Q: The target is the Arabidopsis thaliana protein RTF1 homolog (VIP5): VPTFEDVKEVTIRRSKLAKWLMEPFFEELIVGCFVRVGIGRSKSGPIYRLCWVKNVDATDPDKTYKLENKTTHKYLNVVWGNETSAARWQMAMISDGHPLEEEYRQWIREVERTNGRMPTKQDISEKKEAIQRTNS

The starting antibody Fv, numbered sequentially along each chain (H: heavy, L: light, target residues unprefixed), is: VH: QVQLVQSGGGLVQPGGSLRLSCAASGFTVSSNVMSWVRQAPGKGLEWVSVIDSEGDTYYGDSVKGRFTISRDNAKNTVYLQLNSLRAEDTAMYYCAREDTGHDRSYYFDVWGQGTLVTVSS VL: DIQLTQSPSSVSVSVGERVTIDCKSSQSVLYDSYNMLNWYQQKPGQAPQLLIYWASDRESGVPDRFSGSGSGTDFTLTISSLQAEDAAVYYCQQWLSFPLTFGQGTKLEIK

Backbone model:
């Protein structure tokens, strides 16, 4: 089971998504990573979920939105527990902050509740290396 | 076509009650965040209440304890129960959908036509 | 609670002129690099309609003459060349936290 630190190291922030948006390696890099998705708010402010990226959906070119200072029609299909939670999101809804340990624990509980899938430690290690090569 | 159609307003005396209805078509109320916003005659907008997709409710301070938001998923309808009404509750009441972000940003993107509530002796 | 104060309360301006409307928040609405502030237009006899979200992003179908700016606590809506159909009341609104709150409104009239 991947640890909080394992998942944190492969969680992609909104600014990085925007930075990499137009690169030919974009989809290959971010599929299999995690993102923090803004799902609502409370008295204490916005609420996020830590979600696993399954693919990039660019099939509707008329569904454009602003991501930082760029315009795009790329969306992320993500899961939180298993495929019944699969949802498509604008990358503008992705947090630019770091994941919280409580968000990780909520993710673990939802995967367990739904008998969902997790990346292996090897999957995370490979993704971490890919991210490091891209940052250098 | 996405639409909100409201009903249930009218004239009521202070201390009375009304139930406002907001029927949705083109989307599912239980998958969205639904709010009530009111506007006293000649005045600005005041947020009143919300029910989110998980069923949690929140209220503005001026109505807390007196108003109850609810929904009936089978009828695809949101309700606002107005109790212990006061003269200052006289307003046009709008229901509104918050776009919760699968494809959209946070704001009220769909509004009902409004329902007038008049509280007068 | 987050309070929003608009100025001016009303303005009367000729077609073609530039109009600015200010909104000041009692506390910062900047969160996660977004300003959680929206602008709505309400024409007489109608429900409000969204113009601007996240302080500066125009909703689809909103003319280019509408723009939003500002950050943190101080925000501005600008109409760069006023049209007759822009006569309305304009409201700012914060989305950071409950209770959601609106500014008191700015009435825009055509001279």
């Amino acid at each position: 089971v991947p640890t909080f630190e394992d998942v944190k190291e492969v969680t992609i922030r909104r600014s990085k998504l925007a930075k990499w948006l137009m690169e030919p390696f974009f989809e290959e890099l971010i599929v299999g990573c995690f993102v923090r998705v803004g799902i609502g708010r409370s008295k204490s402010g916005p609420i996020y979920r830590l979600c696993w990226v399954k693919n990039v959906d660019a099939t509707d070119p008329d569904k454009t939105y602003k991501l930082e200072n760029k315009t795009t029609h790329k969306y992320l299909n993500v899961v939180w527990g298993n495929e019944t939670s699969a949802a498509r999101w604008q990358m503008a809804m992705i947090s630019d902050g770091h994941p919280l340990e409580e968000e990780y624990r909520q993710w673990i509980r939802e995967v367990e509740r739904t008998n969902g899938r997790m990346p292996t430690k090897q999957d995370i290690s490979e993704k971490k290396e890919a991210i490091q090569r891209t940052n250098s | 076509q996405v639409q909100l159609v409201q009903s249930g307003g009218g004239l009521v005396q202070p201390g009375g009650s009304l139930r406002l209805s907001c029927a949705a078509s083109g989307f599912t109320v239980s998958s969205n965040v639904m709010s009530w916003v009111r506007q006293a005659p000649g005045k600005g907008l005041e947020w009143v209440s919300v029910i989110d997709s998980e069923g949690d409710t929140y209220y503005g301070d001026s109505v807390k304890g007196r108003f109850t938001i609810s929904r009936d998923n089978a009828k695809n309808t949101v309700y606002l129960q107005l109790n212990s009404l006061r003269a200052e509750d006289t307003a046009m009441y709008y229901c509104a959908r918050e776009d919760t972000g699968h494809d959209r940003s946070y704001y009220f993107d769909v509004w009902g036509q409004g329902t007038l509530v008049t509280v007068s002796s | 609670d987050i309070q929003l104060t608009q100025s001016p309360s009303s303005v009367s301006v000729s077609v073609g002129e530039r109009v600015t409307i200010d909104c000041k928040s009692s506390q910062s609405v900047l969160y996660d690099s977004y300003n959680m502030l929206n602008w709505y237009q309400q024409k007489p006899g109608q429900a409000p309609q969204l113009l601007i979200y996240w302080a500066s992003d125009r909703e689809s179908g909103v003319p280019d003459r509408f723009s939003g700016s500002g950050s943190g606590t101080d925000f501005t809506l600008t109409i760069s060349s006023l049209q007759a159909e822009d006569a309305a009341v304009y409201y700012c609104q914060q989305w950071l936290s409950f209770p959601l709150t609106f500014g008191q409104g700015t009435k825009l009239e055509i001279k």

A: Every structure and effect on binding described here is computed, not measured.

Q: What happens with L:Y34E/L:F98W?

A: The modelled interaction gets much weaker. In the starting design, L:Tyr34 rests against Arg14 and Ala92 and hydrogen-bonds to the Ala92 backbone, while L:Phe98 lies against Arg41 and Ser42. The mutant cannot be placed reliably on the target, so its contacts are unknown, and neither swap can be blamed alone. The start remains the working design.

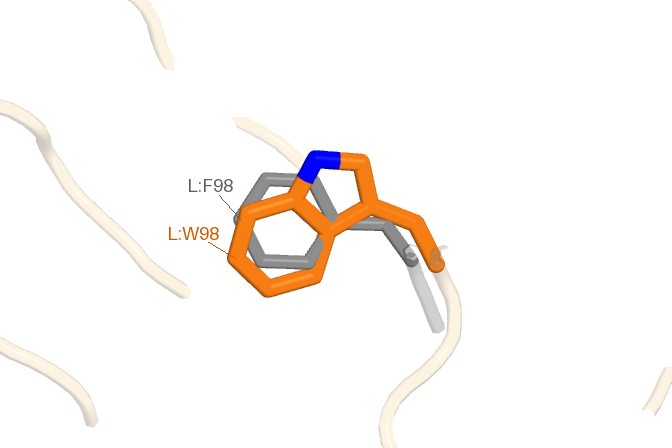
L:F98W, with the old binder overlaid on the new pose, the old side chain gray and the new orange; target residues, blue in other close-ups, are too distant to draw. In every panel, a dashed line is a polar contact in that particular model; the description keeps to bonds found in a majority of the models.

Q: What about L:L100Q?

A: It comes out far behind in the prediction and is dropped. L:Leu100, in CDR-L3, sits against Arg41. Polar glutamine may be a poorer partner for the hydrocarbon part of that arginine, but there is no dependable pose to confirm this.

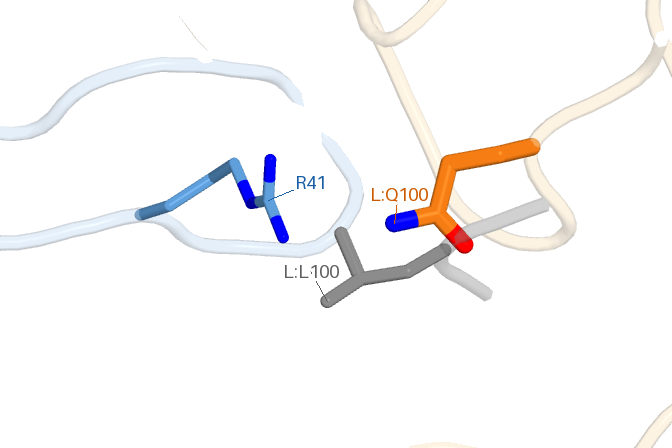
L:L100Q beside target Arg41.

Q: How does H:R104N/L:W95Q fare?

A: This pair is expected to hurt badly, so neither swap is kept. H:Arg104 only grazes Gln90 and Met93, whereas L:Trp95 packs against Arg41 and hydrogen-bonds to it through its own backbone. With the mutant's placement uncertain, the two effects cannot be separated.

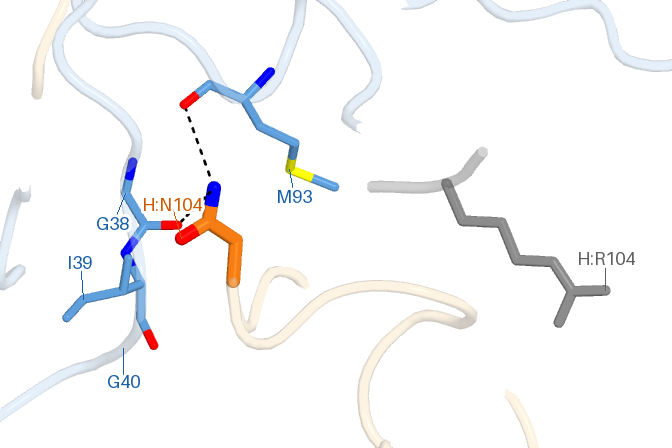
H:R104N near target Gly38, Ile39, Gly40 and Met93, with the old binder overlaid on the new pose.

Q: And H:S105F/L:F98Y?

A: It is predicted to strengthen binding and becomes the working design. In CDR-H3, H:Ser105 has no lasting contact, but phenylalanine reaches Gln90. L:Tyr98 keeps the packing against Arg41 and Ser42, extends it to Lys43, and adds a hydrogen bond between its backbone and that of Ser42. These gains seem to outweigh losing the H:Tyr106 hydrogen bond to the Gly38 backbone and the L:Trp54 contact with Ala92, though neither swap can take sole credit.

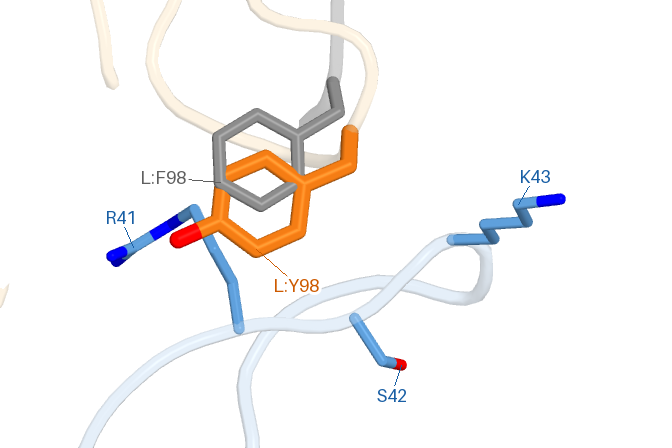
L:F98Y with target Arg41, Ser42 and Lys43.

Q: What does H:F105S/L:D32E do?

A: It is predicted to be very damaging and is set aside. One swap removes the ring that meets Gln90. The other lengthens L:Asp32 in CDR-L1, which forms a salt bridge with Arg14 and hydrogen bonds with Arg14, Tyr48, Ser95 and the backbone of Asp96 and Gly97. Glutamate keeps the charge but may overshoot so close-fitting a site. That is an inference, since the swaps come together and no reliable pose emerges.

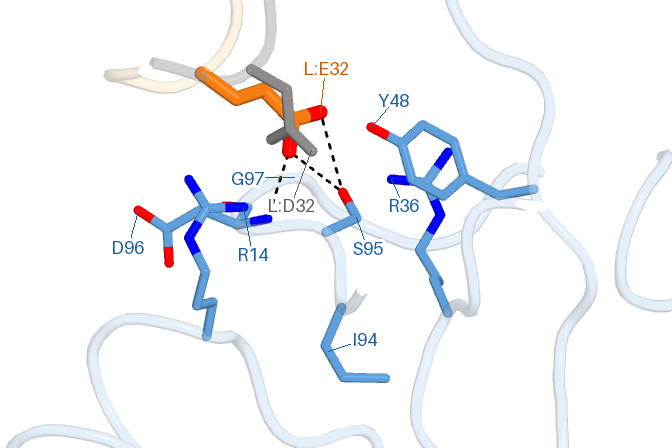
L:D32E among target residues including Arg14, Tyr48, Ser95, Asp96 and Gly97.

Q: What is the effect of L:Y31F?

A: The swap is predicted to be tolerated, with no real gain, so tyrosine stays. Either ring lies against Pro46 and Tyr48, suggesting that the hydroxyl contributes little. Elsewhere, H:His102 gains a hydrogen bond to Trp89, while H:Phe105 loses touch with Gln90.

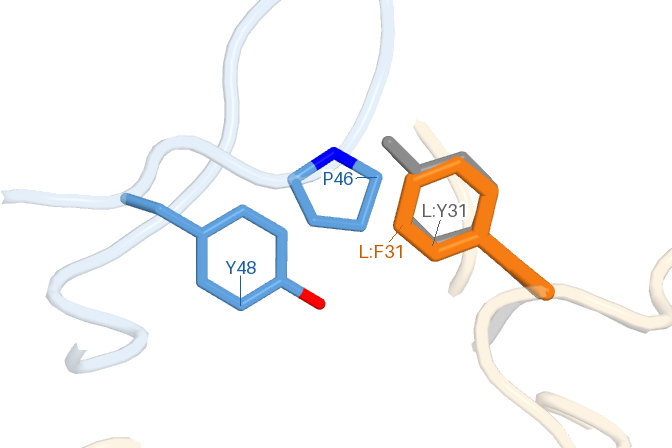
L:Y31F beside target Pro46 and Tyr48.

Q: How about H:F105S/L:Y34F?

A: This mutant falls far behind in the prediction, leaving the working design unchanged. L:Tyr34 leans on Arg14 and hydrogen-bonds to the Ala92 backbone, plausibly through the hydroxyl that phenylalanine lacks. But the H:Phe105 ring goes too, and the pose is unreliable, so the hydroxyl's importance stays unsettled.

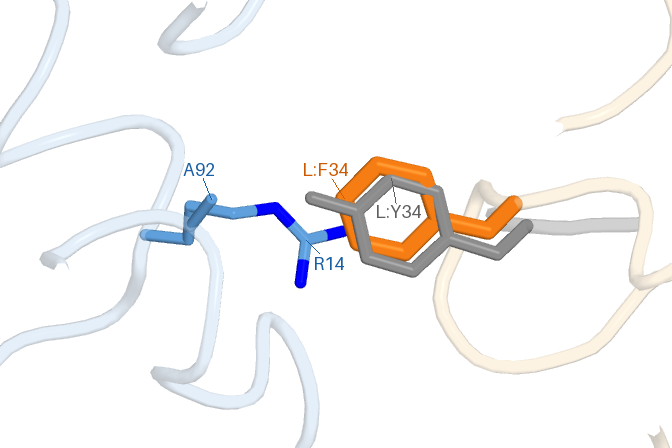
L:Y34F with target Arg14 and Ala92.

Q: What comes of L:M36W?

A: The modelled interaction gets much stronger, and the swap joins the working design. L:Met36, in CDR-L1, hardly reaches Pro46, whereas tryptophan packs against it. A broad aromatic face suits a proline ring, which probably explains the benefit. Packing also appears between L:Asp57 and Lys66, and between L:Leu100 and Arg41.

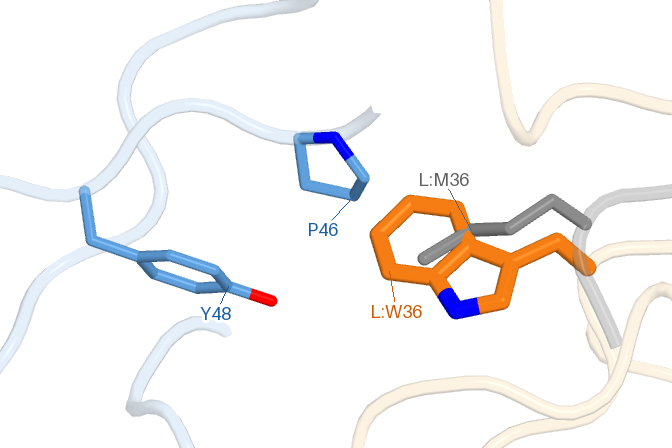
L:M36W near target Pro46 and Tyr48.

Q: And H:E98W?

A: It is predicted to weaken binding, so glutamate is retained. H:Glu98, in CDR-H3, forms a salt bridge with Arg41, while tryptophan finds no stable partner. The loop gains hydrogen bonds to the target backbone at Thr64, Arg88 and Gln90, but other contacts go, including a hydrogen bond from L:Tyr98 to Arg41. Bulk seems a poor substitute for charge here.

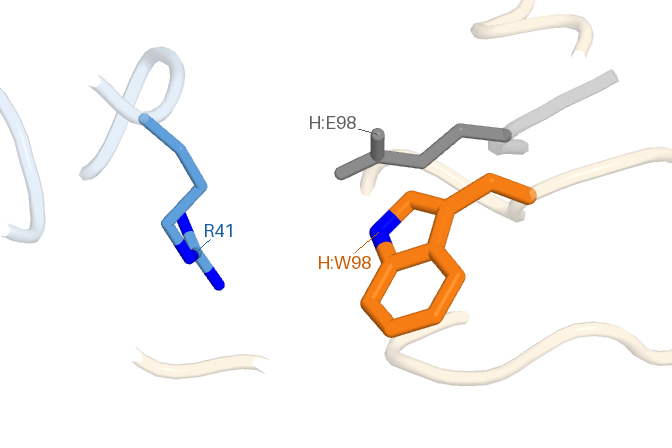
H:E98W with target Arg41.

Q: Where does L:W95S land?

A: About level in the prediction, and it is not adopted. Serine gives up the ring's packing against Arg41 but keeps the backbone hydrogen bond. Meanwhile, H:His102 trades its Ala87 contact for hydrogen bonds to Arg88 and Gln90, H:Phe105 meets Ala92, and L:Asp57 stops packing against Lys66. The large ring appears dispensable at this CDR-L3 position.

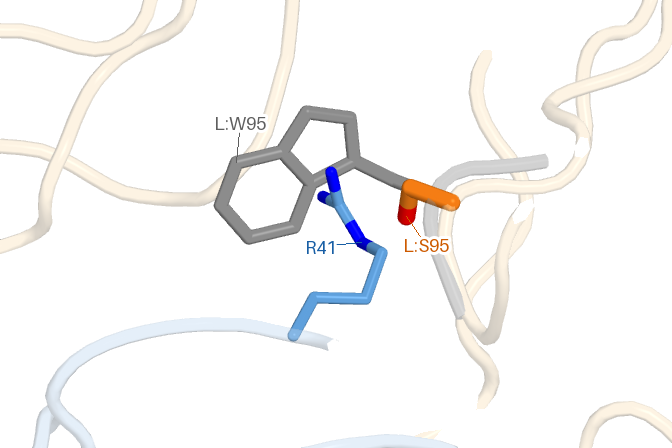
L:W95S beside target Arg41.

Q: What about L:W95V?

A: It comes out slightly ahead in the prediction and is carried forward. Valine likewise keeps only the backbone hydrogen bond to Arg41, and the backbones of H:His102 and Gln90 become linked. Serine shows both features too, so they do not explain valine's small edge.

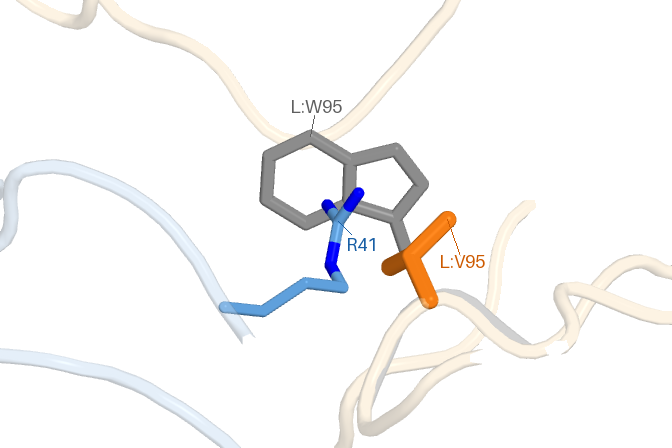
L:W95V beside target Arg41.

Q: How does H:E54T compare?

A: Predicted binding is essentially unchanged, and the working design keeps glutamate. H:Glu54, in CDR-H2, forms a salt bridge with Arg49, while threonine makes no consistent contact. H:His102 also rearranges its contacts, and L:Tyr98 leaves Lys43. Apparently this salt bridge adds little, perhaps because water satisfies both charges nearly as well.

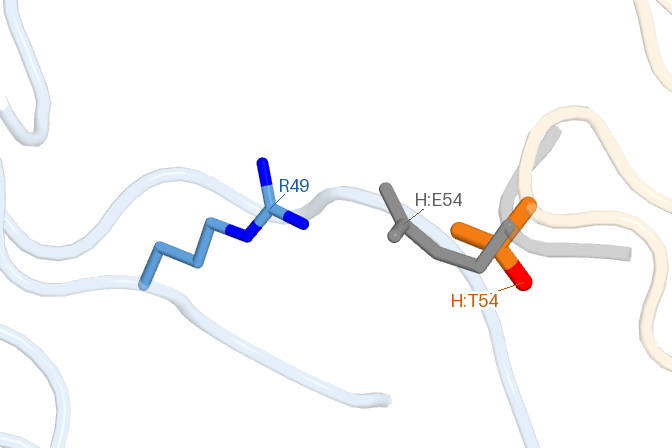
H:E54T with target Arg49.

Q: What happens with L:D32Q?

A: It is predicted to weaken binding greatly and is discarded. Glutamine is longer than aspartate and neutral, so it cannot keep the Arg14 salt bridge and may fit poorly among Tyr48, Ser95, Asp96 and Gly97. No trustworthy pose shows the new contacts, but here the loss traces to this position alone.

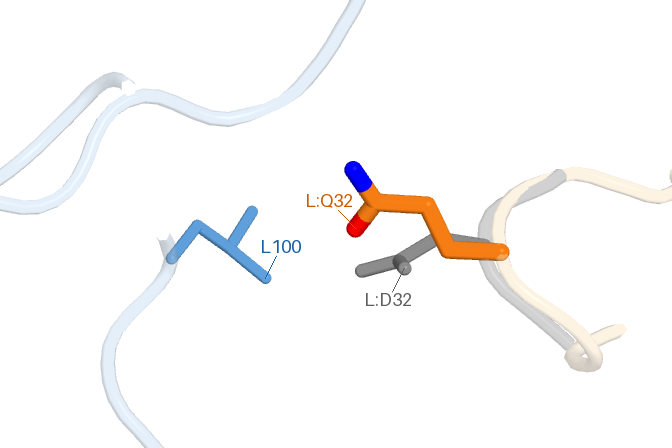
L:D32Q near the target's Leu100, with the old binder overlaid on the new pose.

Q: And H:E98Y/H:F105Q?

A: The modelled interaction gets weaker, so neither swap stays. H:Tyr98 packs against Arg41 in place of the salt bridge, and H:Gln105 loses the contacts that phenylalanine now makes with Ile39, Gly40 and Met93. Among other shifts, L:Trp36 trades Pro46 for Arg41, and H:Asp103 loses its salt bridge with Lys63. The result agrees with a preference for acid at H:98, though either swap could be responsible.

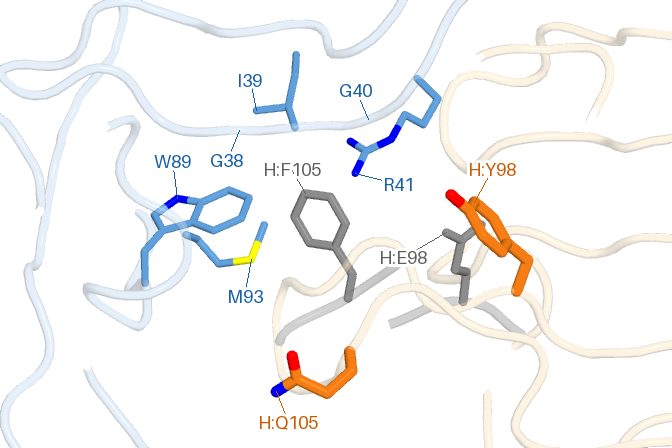
H:E98Y/H:F105Q with target Gly38, Ile39, Gly40, Arg41, Trp89 and Met93.

Q: Which design ranks highest overall?

A: The one carrying H:S105F/L:M36W/L:W95V/L:F98Y, which is far ahead of the start in the prediction and has a confidently modelled interface: VH: QVQLVQSGGGLVQPGGSLRLSCAASGFTVSSNVMSWVRQAPGKGLEWVSVIDSEGDTYYGDSVKGRFTISRDNAKNTVYLQLNSLRAEDTAMYYCAREDTGHDRFYYFDVWGQGTLVTVSS VL: DIQLTQSPSSVSVSVGERVTIDCKSSQSVLYDSYNWLNWYQQKPGQAPQLLIYWASDRESGVPDRFSGSGSGTDFTLTISSLQAEDAAVYYCQQVLSYPLTFGQGTKLEIK

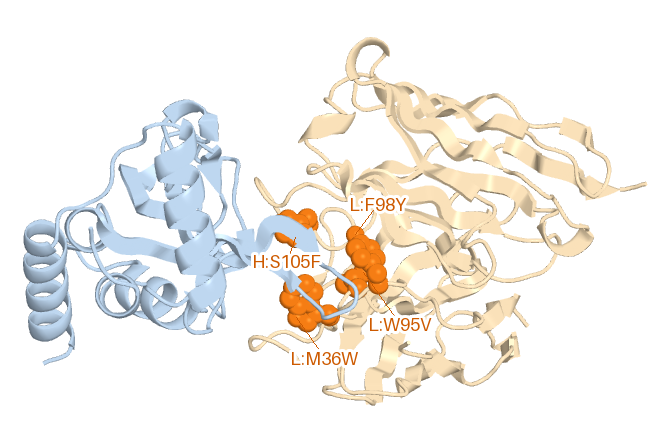
The final complex, with the target pale blue, the binder pale orange and side chains that differ from the start as orange spheres.

Q: What does this target want from a binder?

A: The predictions favor acids at particular arginines: L:Asp32 at Arg14, within its hydrogen-bond network, and H:Glu98 at Arg41. The pairing of H:Glu54 with Arg49 seems optional.

They also favor aromatic packing, most clearly tryptophan at L:36 against Pro46, with tyrosine or phenylalanine at L:31 nearby. H:Phe105, against Ile39, Gly40 and Met93, and L:Tyr98, along Arg41 to Lys43, are expected to help as a pair. Beside Arg41, nonpolar leucine suits L:100, while L:95 bonds through its backbone and can be small, with valine slightly preferred. L:Tyr34 is prudent to keep, although its evidence comes only from paired swaps.

The changes to avoid, by these predictions, are glutamine at L:32 or L:100 and an aromatic ring in place of the charge at H:98.